# A minibinder for a WD40/YVTN/BNR-like repeat-containing protein from Barnesiella intestinihominis

Target sequence, possibly one domain of the protein: MLVSSCAIDGDVFTSTDGLNWKRLFTEISCQCITFDGKQFVAGGGGGRIWTSTDGENWTEHRALPSNFLPSKIKYGNGNYIIMGTLNRYWFVNQFVAISKDGINWTDLKKVTDESINDFCFITE

Starting binder, 82 residues: DDDKKYKFANLFHFVHKGILYIVGVIKSKKPYTLKEAKKKHKKLRKKMLKKAKKKYKDIKEIKSFMIVQSVEDGTEAIFPLN

The two are predicted to dock like this:
Amino acid sequence: MLVSSCAIDGDVFTSTDGLNWKRLFTEISCQCITFDGKQFVAGGGGGRIWTSTDGENWTEHRALPSNFLPSKIKYGNGNYIIMGTLNRYWFVNQFVAISKDGINWTDLKKVTDESINDFCFITE
Amino acid sequence: DDDKKYKFANLFHFVHKGILYIVGVIKSKKPYTLKEAKKKHKKLRKKMLKKAKKKYKDIKEIKSFMIVQSVEDGTEAIFPLN
Repeated sequence: MLVSSCAIDGDVFTSTDGLNWKRLFTEISCQCITFDGKQFVAGGGGGRIWTSTDGENWTEHRALPSNFLPSKIKYGNGNYIIMGTLNRYWFVNQFVAISKDGINWTDLKKVTDESINDFCFITE
Repeated sequence: DDDKKYKFANLFHFVHKGILYIVGVIKSKKPYTLKEAKKKHKKLRKKMLKKAKKKYKDIKEIKSFMIVQSVEDGTEAIFPLN
């Protein structure tokens, strides 16, 4: 079982059994992370997206505006969706971008003026 | 240009009690003109609203946006539409 999580300070924790965790020092500034069954995709500082197939070796992609502050990323129905705010729009203006591969992302689009705690996919 | 064709994706969503619900991400199977894409979007919106109401019956409207990419001139362009 391969799992990874963002630490409070932006480092990545990873585990193969969900019980024993290894802290990886990275420049990711990890804010949110998800796994699609084949790779991890993490949203970091500076509009950067990071991908990894093993949770240890990470590739940087400069995919989003540098003032984007990601808060959540999830994979569902064949798509990654990342949500967050732009600087100066804390918590009240939520933006999303969509990707099929975790590398190529749409432009950010505002989805609400409301404060948002989380997002999820509606099933069937 | 009304004859230009685009690939598109629609993100249908609503907010309820502080949670953003993604109802569907629907991508075109082939390129369409913007006029055709708008017609397809209208039909998809009705289907997605029905799906949202299965979750919460009091949802009266659903929001969406369309992301388009021109294929006509061989360049890749992303046109965010509201």

The site centers on the target strand running from Asp118 to Phe121. Binder strand 2 lies alongside it, with Leu20 and Ile22 making backbone hydrogen bonds. Binder strands 1 and 3 cover a neighboring patch around target Ile98 and Val111, while helix 1 reaches target Ile122 and Glu124.

All structures and binding effects here are model predictions, and experiments might show something different. Substitutions are always in the binder, and each round builds on, and is compared with, the best design so far.

## Round 1: Val15Lys, Val23Phe, Lys51Asp

Q: What do Val15Lys, Val23Phe and Lys51Asp do to the starting design?

A: Predicted affinity falls sharply, and no reliable pose emerges. Val15 rests against target Thr112, Glu114 and Ile116, Val23 grazes target Ile122, and Lys51 lies against target Ile122 and Glu124. Aspartate near that glutamate could be repelled, although the other substitutions may also contribute. The starting design stays.

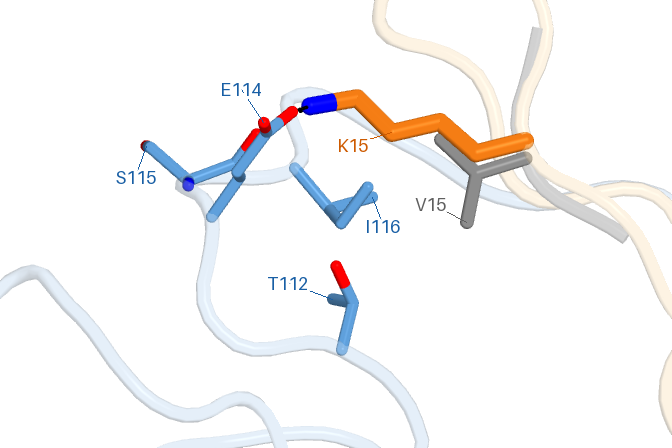
Val15Lys near target Thr112, Glu114 and Ile116, with the old side chain gray, the new one orange and target residues blue. Here and below, any dashes link polar atoms that lie close in one sampled model; a bond that most other predictions lack is treated as absent in the text.

## Round 2: His13Tyr, Phe65Tyr

Q: How does the binder fare with His13Tyr and Phe65Tyr?

A: The pair is expected to enhance affinity. In strand 1, Tyr13 touches target Val111 as histidine did, and its larger ring may cover that nonpolar side chain better. In strand 3, Tyr65 keeps phenylalanine's contact with target Lys109 but loses target Val96 and Val111. Binder Val15 also loses target Glu114. These contacts do not readily explain the gain. Both tyrosines carry forward.

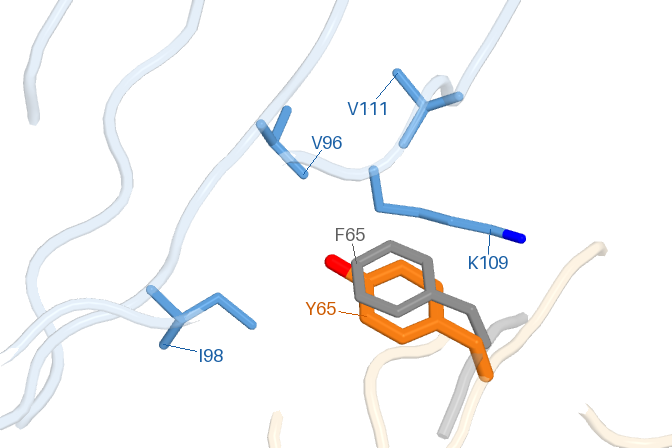
Phe65Tyr with target Val96, Lys109 and Val111.

## Round 3: Leu20Tyr, Lys63Ala

Q: What follows from Leu20Tyr and Lys63Ala?

A: Predicted affinity falls steeply, with no dependable pose. Leu20 sits against target Val111 and Phe119 while its backbone bonds to target Asp118 and Cys120. A bulky tyrosine might disturb that pairing. Lys63 only brushes target Val111, making it the less likely cause. Neither substitution is kept.

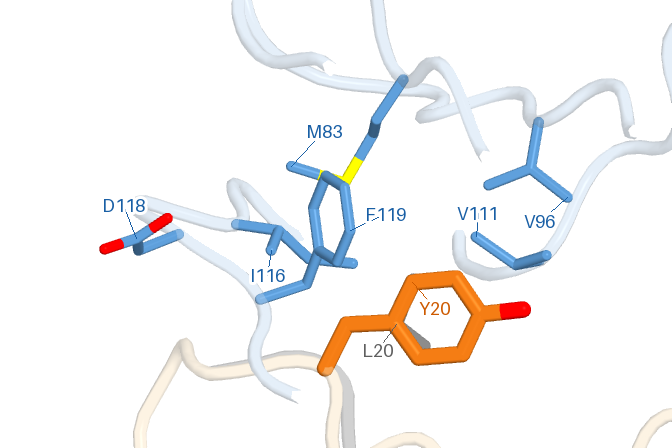
Leu20Tyr among target Val111, Ile116 and Phe119.

## Round 4: Tyr13Phe, Lys27Met, Tyr65Phe

Q: What is the effect of Tyr13Phe, Lys27Met and Tyr65Phe?

A: They are expected to reduce affinity greatly, and the binder cannot be placed confidently. Tyr13 and Tyr65, which touch target Val111 and Lys109 respectively, lose their hydroxyls. Methionine cannot replace Lys27's hydrogen bond to target Asn79. These effects cannot be separated, and all are discarded.

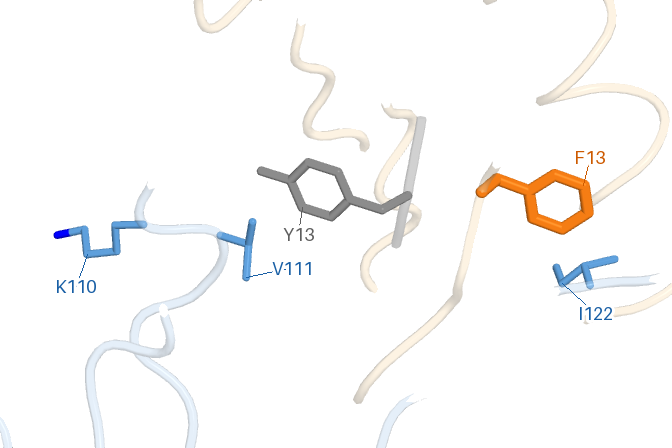
Tyr13Phe laid onto the earlier pose, with target Lys110 and Val111.

## Round 5: Tyr13Asp, Lys27Thr, Ile67Trp

Q: Where do Tyr13Asp, Lys27Thr and Ile67Trp lead?

A: To a large fall in predicted affinity, without a trustworthy pose. Aspartate would bring charge to nonpolar target Val111, threonine may not reach target Asn79, and tryptophan adds bulk where Ile67 meets target Thr106. The best design so far stands.

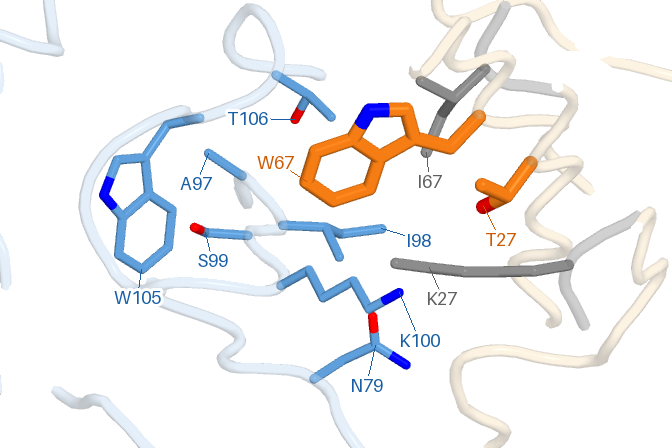
Ile67Trp and Lys27Thr laid onto the earlier pose, near target Asn79, Ile98 and Thr106.

## Round 6: Phe14Tyr, Leu20Trp

Q: How do Phe14Tyr and Leu20Trp affect binding?

A: Predicted affinity falls markedly, and the pose becomes uncertain. Phe14, which touches target Ile122, gains a polar hydroxyl. Position 20 again receives a large ring beside target Val111 and Phe119, suggesting limited room there without proving it. Both are dropped.

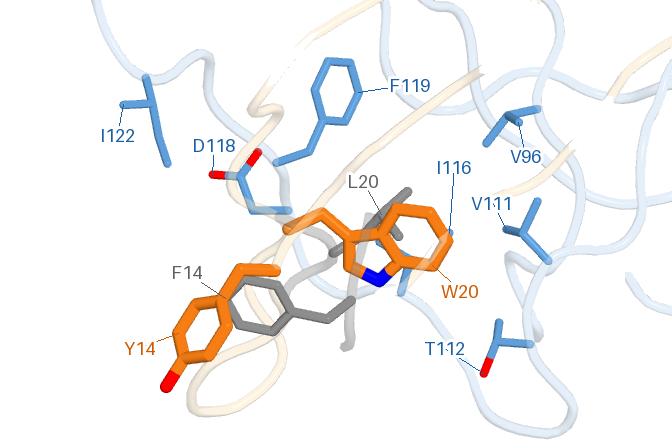
Leu20Trp and Phe14Tyr with target Val111, Phe119 and Ile122.

## Round 7: Lys27Met, Lys29Asp, Leu44Tyr

Q: What happens with Lys27Met, Lys29Asp and Leu44Tyr?

A: Predicted affinity rises. Met27 gives up the hydrogen bond to target Asn79 and only skims that residue and target Ile98, so the bond appears dispensable. Loop position 29 and helix position 44 have no lasting target contact before or after.

Elsewhere, binder Ile19 now meets target Asp118, Val23 settles against target Ile122, and Lys55 hydrogen-bonds to target Thr123. The gain may therefore come indirectly, from better seating along the target strand. All three substitutions carry forward.

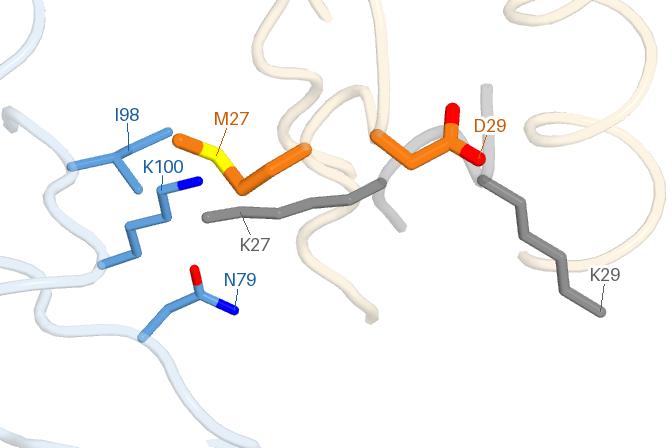
Lys27Met and Lys29Asp near target Asn79, Ile98 and Lys100.

## Round 8: Leu11Ile, Tyr21His, Lys55Met

Q: What comes of Leu11Ile, Tyr21His and Lys55Met?

A: A large fall in predicted affinity. Ile11 still touches target Ile98, and the smaller His21 still meets target Cys120 and Ile122. Met55 trades the hydrogen bond to target Thr123 for contact with target Ile122. Binder Met27 gains target Lys100, while Ile22 stops packing against target Cys120. The lost bond and looser packing may contribute. None is retained.

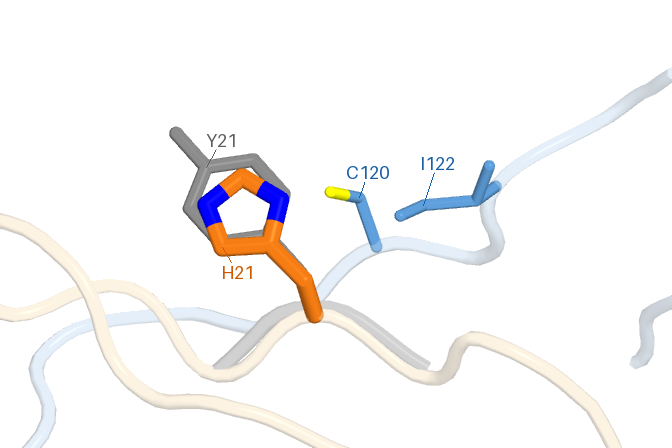
Tyr21His beside target Cys120 and Ile122.

## Round 9: Leu11Met, Tyr13Arg, Lys51Gln

Q: How does the design respond to Leu11Met, Tyr13Arg and Lys51Gln?

A: Predicted affinity falls heavily, leaving no credible pose. In the best design so far, Tyr13 both covers target Val111 and hydrogen-bonds to its backbone, a combination that flexible, charged arginine may not reproduce. Leu11's contact with target Ile98 and Lys51's with target Ile122 could also suffer. The set is rejected.

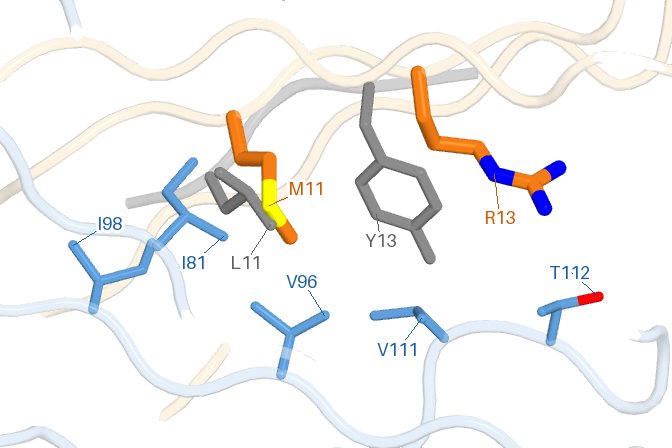
Leu11Met and Tyr13Arg near target Ile98 and Val111.

## Round 10: Gly18Leu, Ile19Leu, Tyr56Phe

Q: What do Gly18Leu, Ile19Leu and Tyr56Phe bring?

A: They are expected to reduce affinity severely, and no pose is convincing. Loop residue Gly18 makes a backbone hydrogen bond with target Asn117, possibly using a conformation difficult for leucine. The other changes are chemically milder, altering Ile19 against target Asp118 and Tyr56 at the fringe of target Ile122. Nothing carries forward.

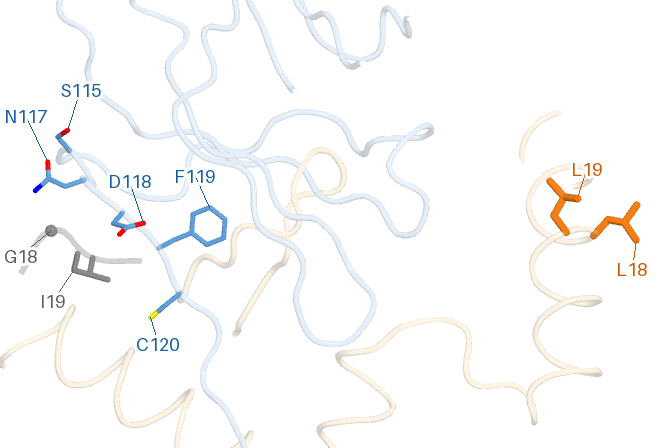
Gly18Leu and Ile19Leu laid onto the earlier pose, by target Asn117 and Asp118.

## Round 11: Asp3Lys, Met48Glu

Q: What is the result of Asp3Lys and Met48Glu?

A: Predicted affinity is essentially unchanged. Neither loop position 3 nor helix position 48 contacts the target consistently, before or after, which may explain why the charge changes are tolerated. The best design so far stays.

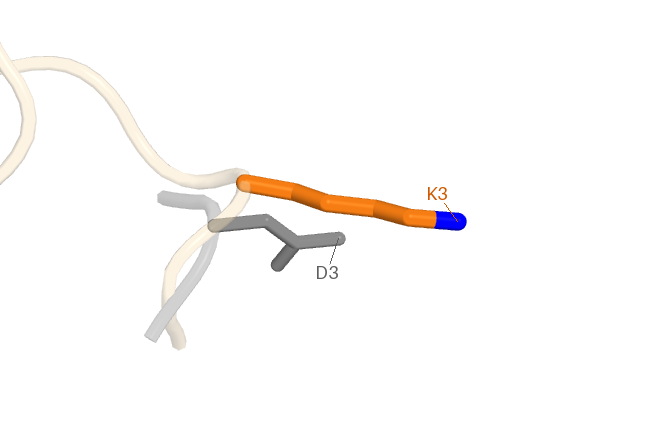
Asp3Lys, with no target residue near enough to draw.

## Round 12: Phe14Tyr, Tyr32Phe

Q: How do Phe14Tyr and Tyr32Phe turn out?

A: Predicted affinity falls sharply, with no reliable pose. Phe14 no longer contacts the target steadily in the best design so far, nor does Tyr32, so contacts offer no explanation. Adding one hydroxyl and removing another might disturb the binder's own fold. Both are set aside.

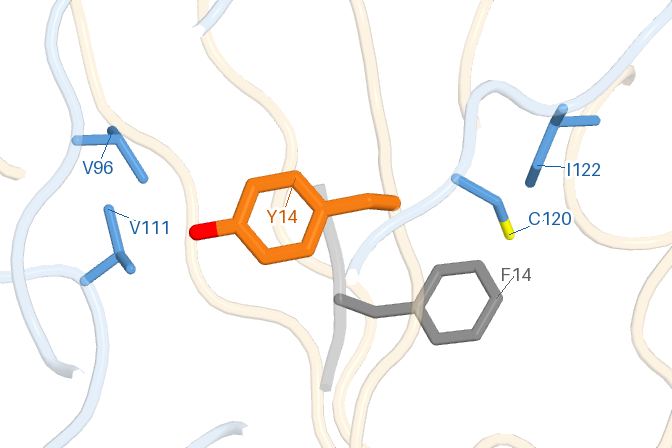
Phe14Tyr laid onto the earlier pose, with target Cys120 and Ile122.

## Round 13: Tyr13Leu, Ile22Met, Ile78Trp

Q: What happens under Tyr13Leu, Ile22Met and Ile78Trp?

A: This set is expected to reduce affinity greatly, and placement is uncertain. Leucine cannot make Tyr13's side-chain hydrogen bond. Methionine replaces the strand-favoring Ile22, which fits against target Ile81, Cys120 and Phe121. Tryptophan may crowd target Lys109, which Ile78 touches from strand 4. None is adopted.

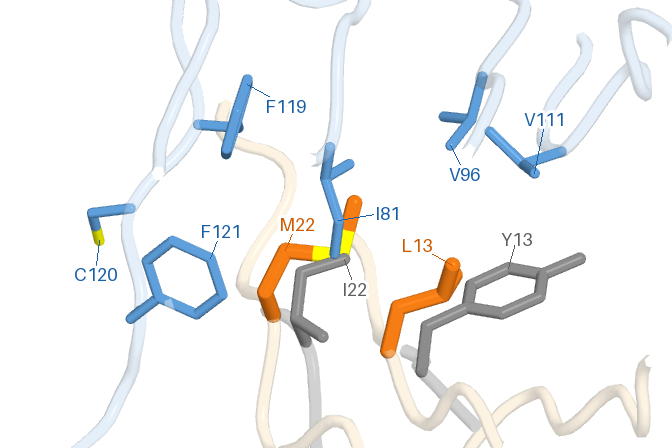
Ile22Met and Tyr13Leu with target Ile81, Val111 and Phe121.

## Round 14: Tyr13Ile, Val25Gln, Lys55Gly

Q: What do Tyr13Ile, Val25Gln and Lys55Gly change?

A: Predicted affinity falls a long way, and the binder shifts. Ile13 only grazes target Val111, without the hydrogen bond. Position 25 loses target Asn79, and position 55 its bond to target Thr123. Binder Ile22 gains target Phe119, but Ile19, Tyr21 and Ile22 lose their packing with target Asp118, Ile122 and Cys120, respectively. Losing outer anchors may loosen the central strand. The variant is discarded.

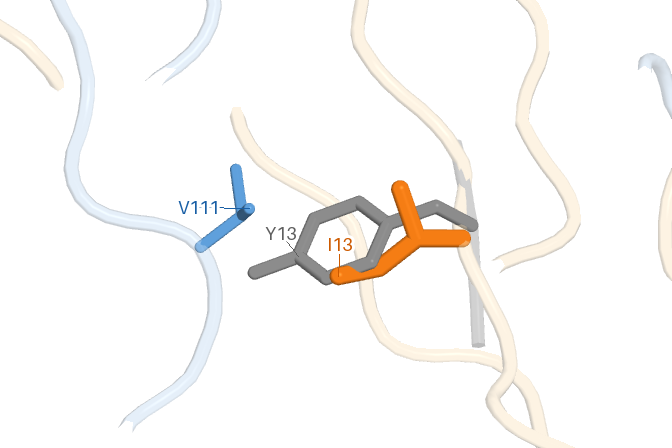
Tyr13Ile beside target Val111.

## Round 15: Phe14Arg, Ile22Leu, Lys51Arg

Q: How does the binder do with Phe14Arg, Ile22Leu and Lys51Arg?

A: Predicted affinity falls steeply, and no dependable pose remains. Leucine branches differently from Ile22 and may fit target Ile81 and Phe121 less well. Arginine could also unsettle the fold at position 14, or the contact with target Ile122 at position 51. All are dropped.

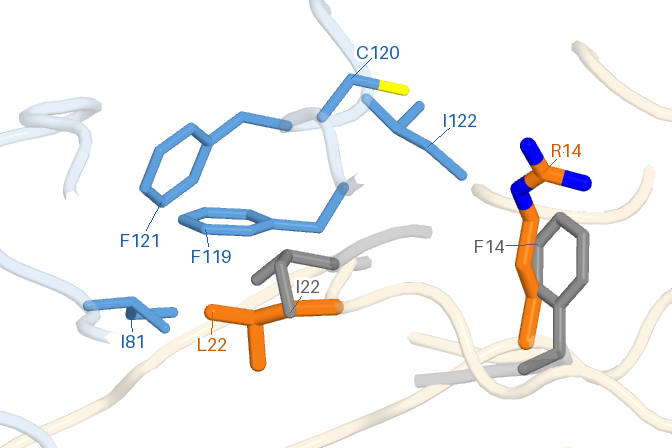
Ile22Leu and Phe14Arg laid onto the earlier pose, near target Ile81, Phe121 and Ile122.

## Round 16: Lys55Tyr, Glu76Asp

Q: What follows Lys55Tyr and Glu76Asp?

A: A large fall in predicted affinity, with no trustworthy pose. Tyrosine may not preserve Lys55's bond to target Thr123. In strand 4, Glu76 hydrogen-bonds to the backbone of target Asp107 despite their like charges. Aspartate keeps that charge with less reach. Neither is kept.

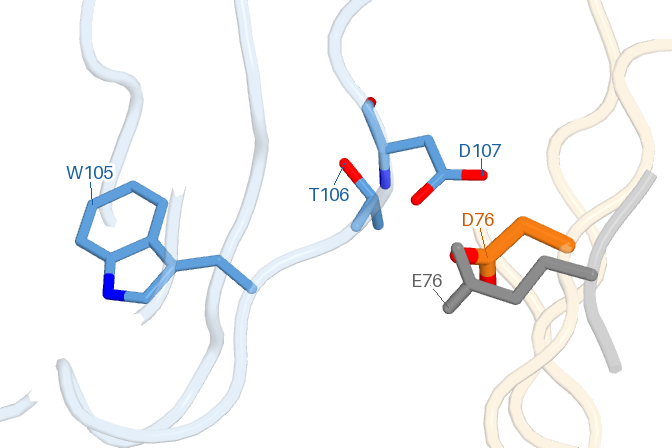
Glu76Asp laid onto the earlier pose, by target Thr106 and Asp107.

## Round 17: Leu20Tyr, Val23Tyr, Tyr65Gln

Q: Where do Leu20Tyr, Val23Tyr and Tyr65Gln leave binding?

A: They are expected to reduce affinity strongly, and the pose is unresolved. Large rings replace Leu20, now nestled against target Val111, Ile116 and Phe119, and Val23, against target Ile122. Crowding is plausible, though losing Tyr65's ring against target Lys109 could matter too. The best design so far holds.

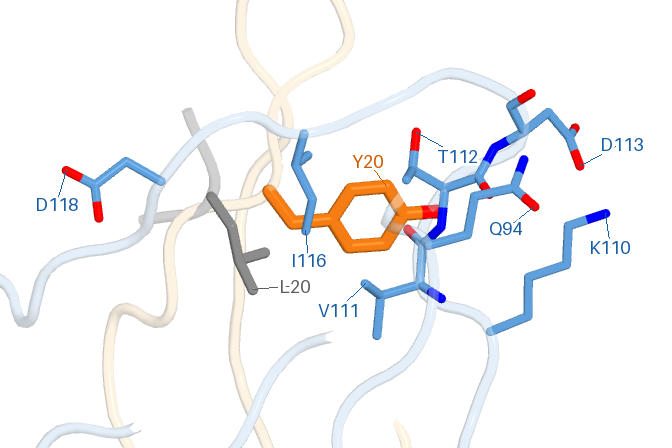
Leu20Tyr laid onto the earlier pose, with target Val111, Ile116 and Asp118.

## Round 18: Pro31Ala, Ser70Asn, Glu76Gln

Q: What is the effect of Pro31Ala, Ser70Asn and Glu76Gln?

A: Predicted affinity rises. Gln76 keeps the hydrogen bond to target Asp107's backbone, sheds the like charge, and packs against target Thr106 and Asp107. Binder Val15 regains target Glu114. Positions 31 and 70 make no lasting target contact before or after. Relieved repulsion is a plausible reason, though Gln76 is not tested alone. All three are kept.

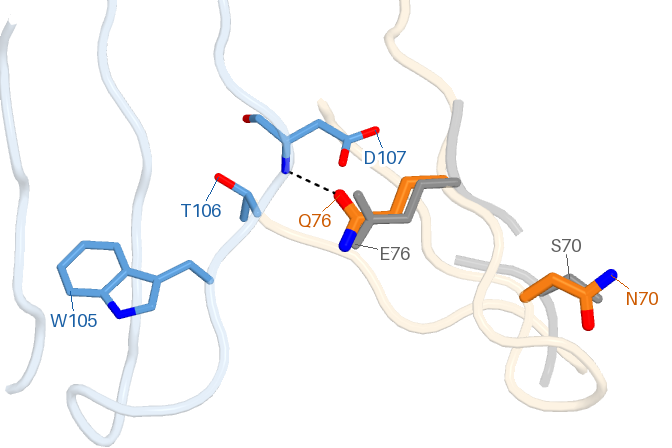
Glu76Gln and Ser70Asn near target Trp105, Thr106 and Asp107.

## The resulting design

The best design overall comes from round 18 and carries His13Tyr, Lys27Met, Lys29Asp, Pro31Ala, Leu44Tyr, Phe65Tyr, Ser70Asn and Glu76Gln. Its predicted affinity is far above that of the start, and its interface is modelled with confidence.

Final sequence: DDDKKYKFANLFYFVHKGILYIVGVIMSDKAYTLKEAKKKHKKYRKKMLKKAKKKYKDIKEIKSYMIVQNVEDGTQAIFPLN

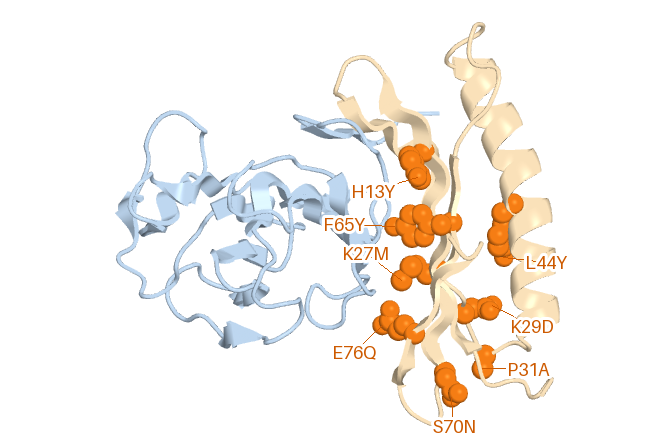
The whole final complex, with the target pale blue, the binder pale orange and side chains that differ from the start as orange spheres.

## What this target wants from a binder

The predictions favor a binder strand paired with the target's, held by backbone bonds from Gly18, Leu20 and Ile22 to the stretch from target Asn117 to Ile122. They favor glycine in the loop and branched aliphatic side chains at 20 and 22, facing nonpolar target residues such as Val111, Phe119, Ile81 and Phe121. Binder Tyr21 and Val23 add cover over target Ile122.

Around this core, they favor tyrosine at 13 to cover target Val111 and bond to its backbone, lysines at 51 and 55 near target Glu124 and Thr123, tyrosine at 65 against target Lys109, and neutral glutamine at 76 beside target Asp107.

The predictions argue against large rings at binder position 20, negative charge near target Asp107, and replacing binder Phe14, Ile22 or Lys55. Because every round combines substitutions, these preferences remain inferences, best supported where different combinations point the same way.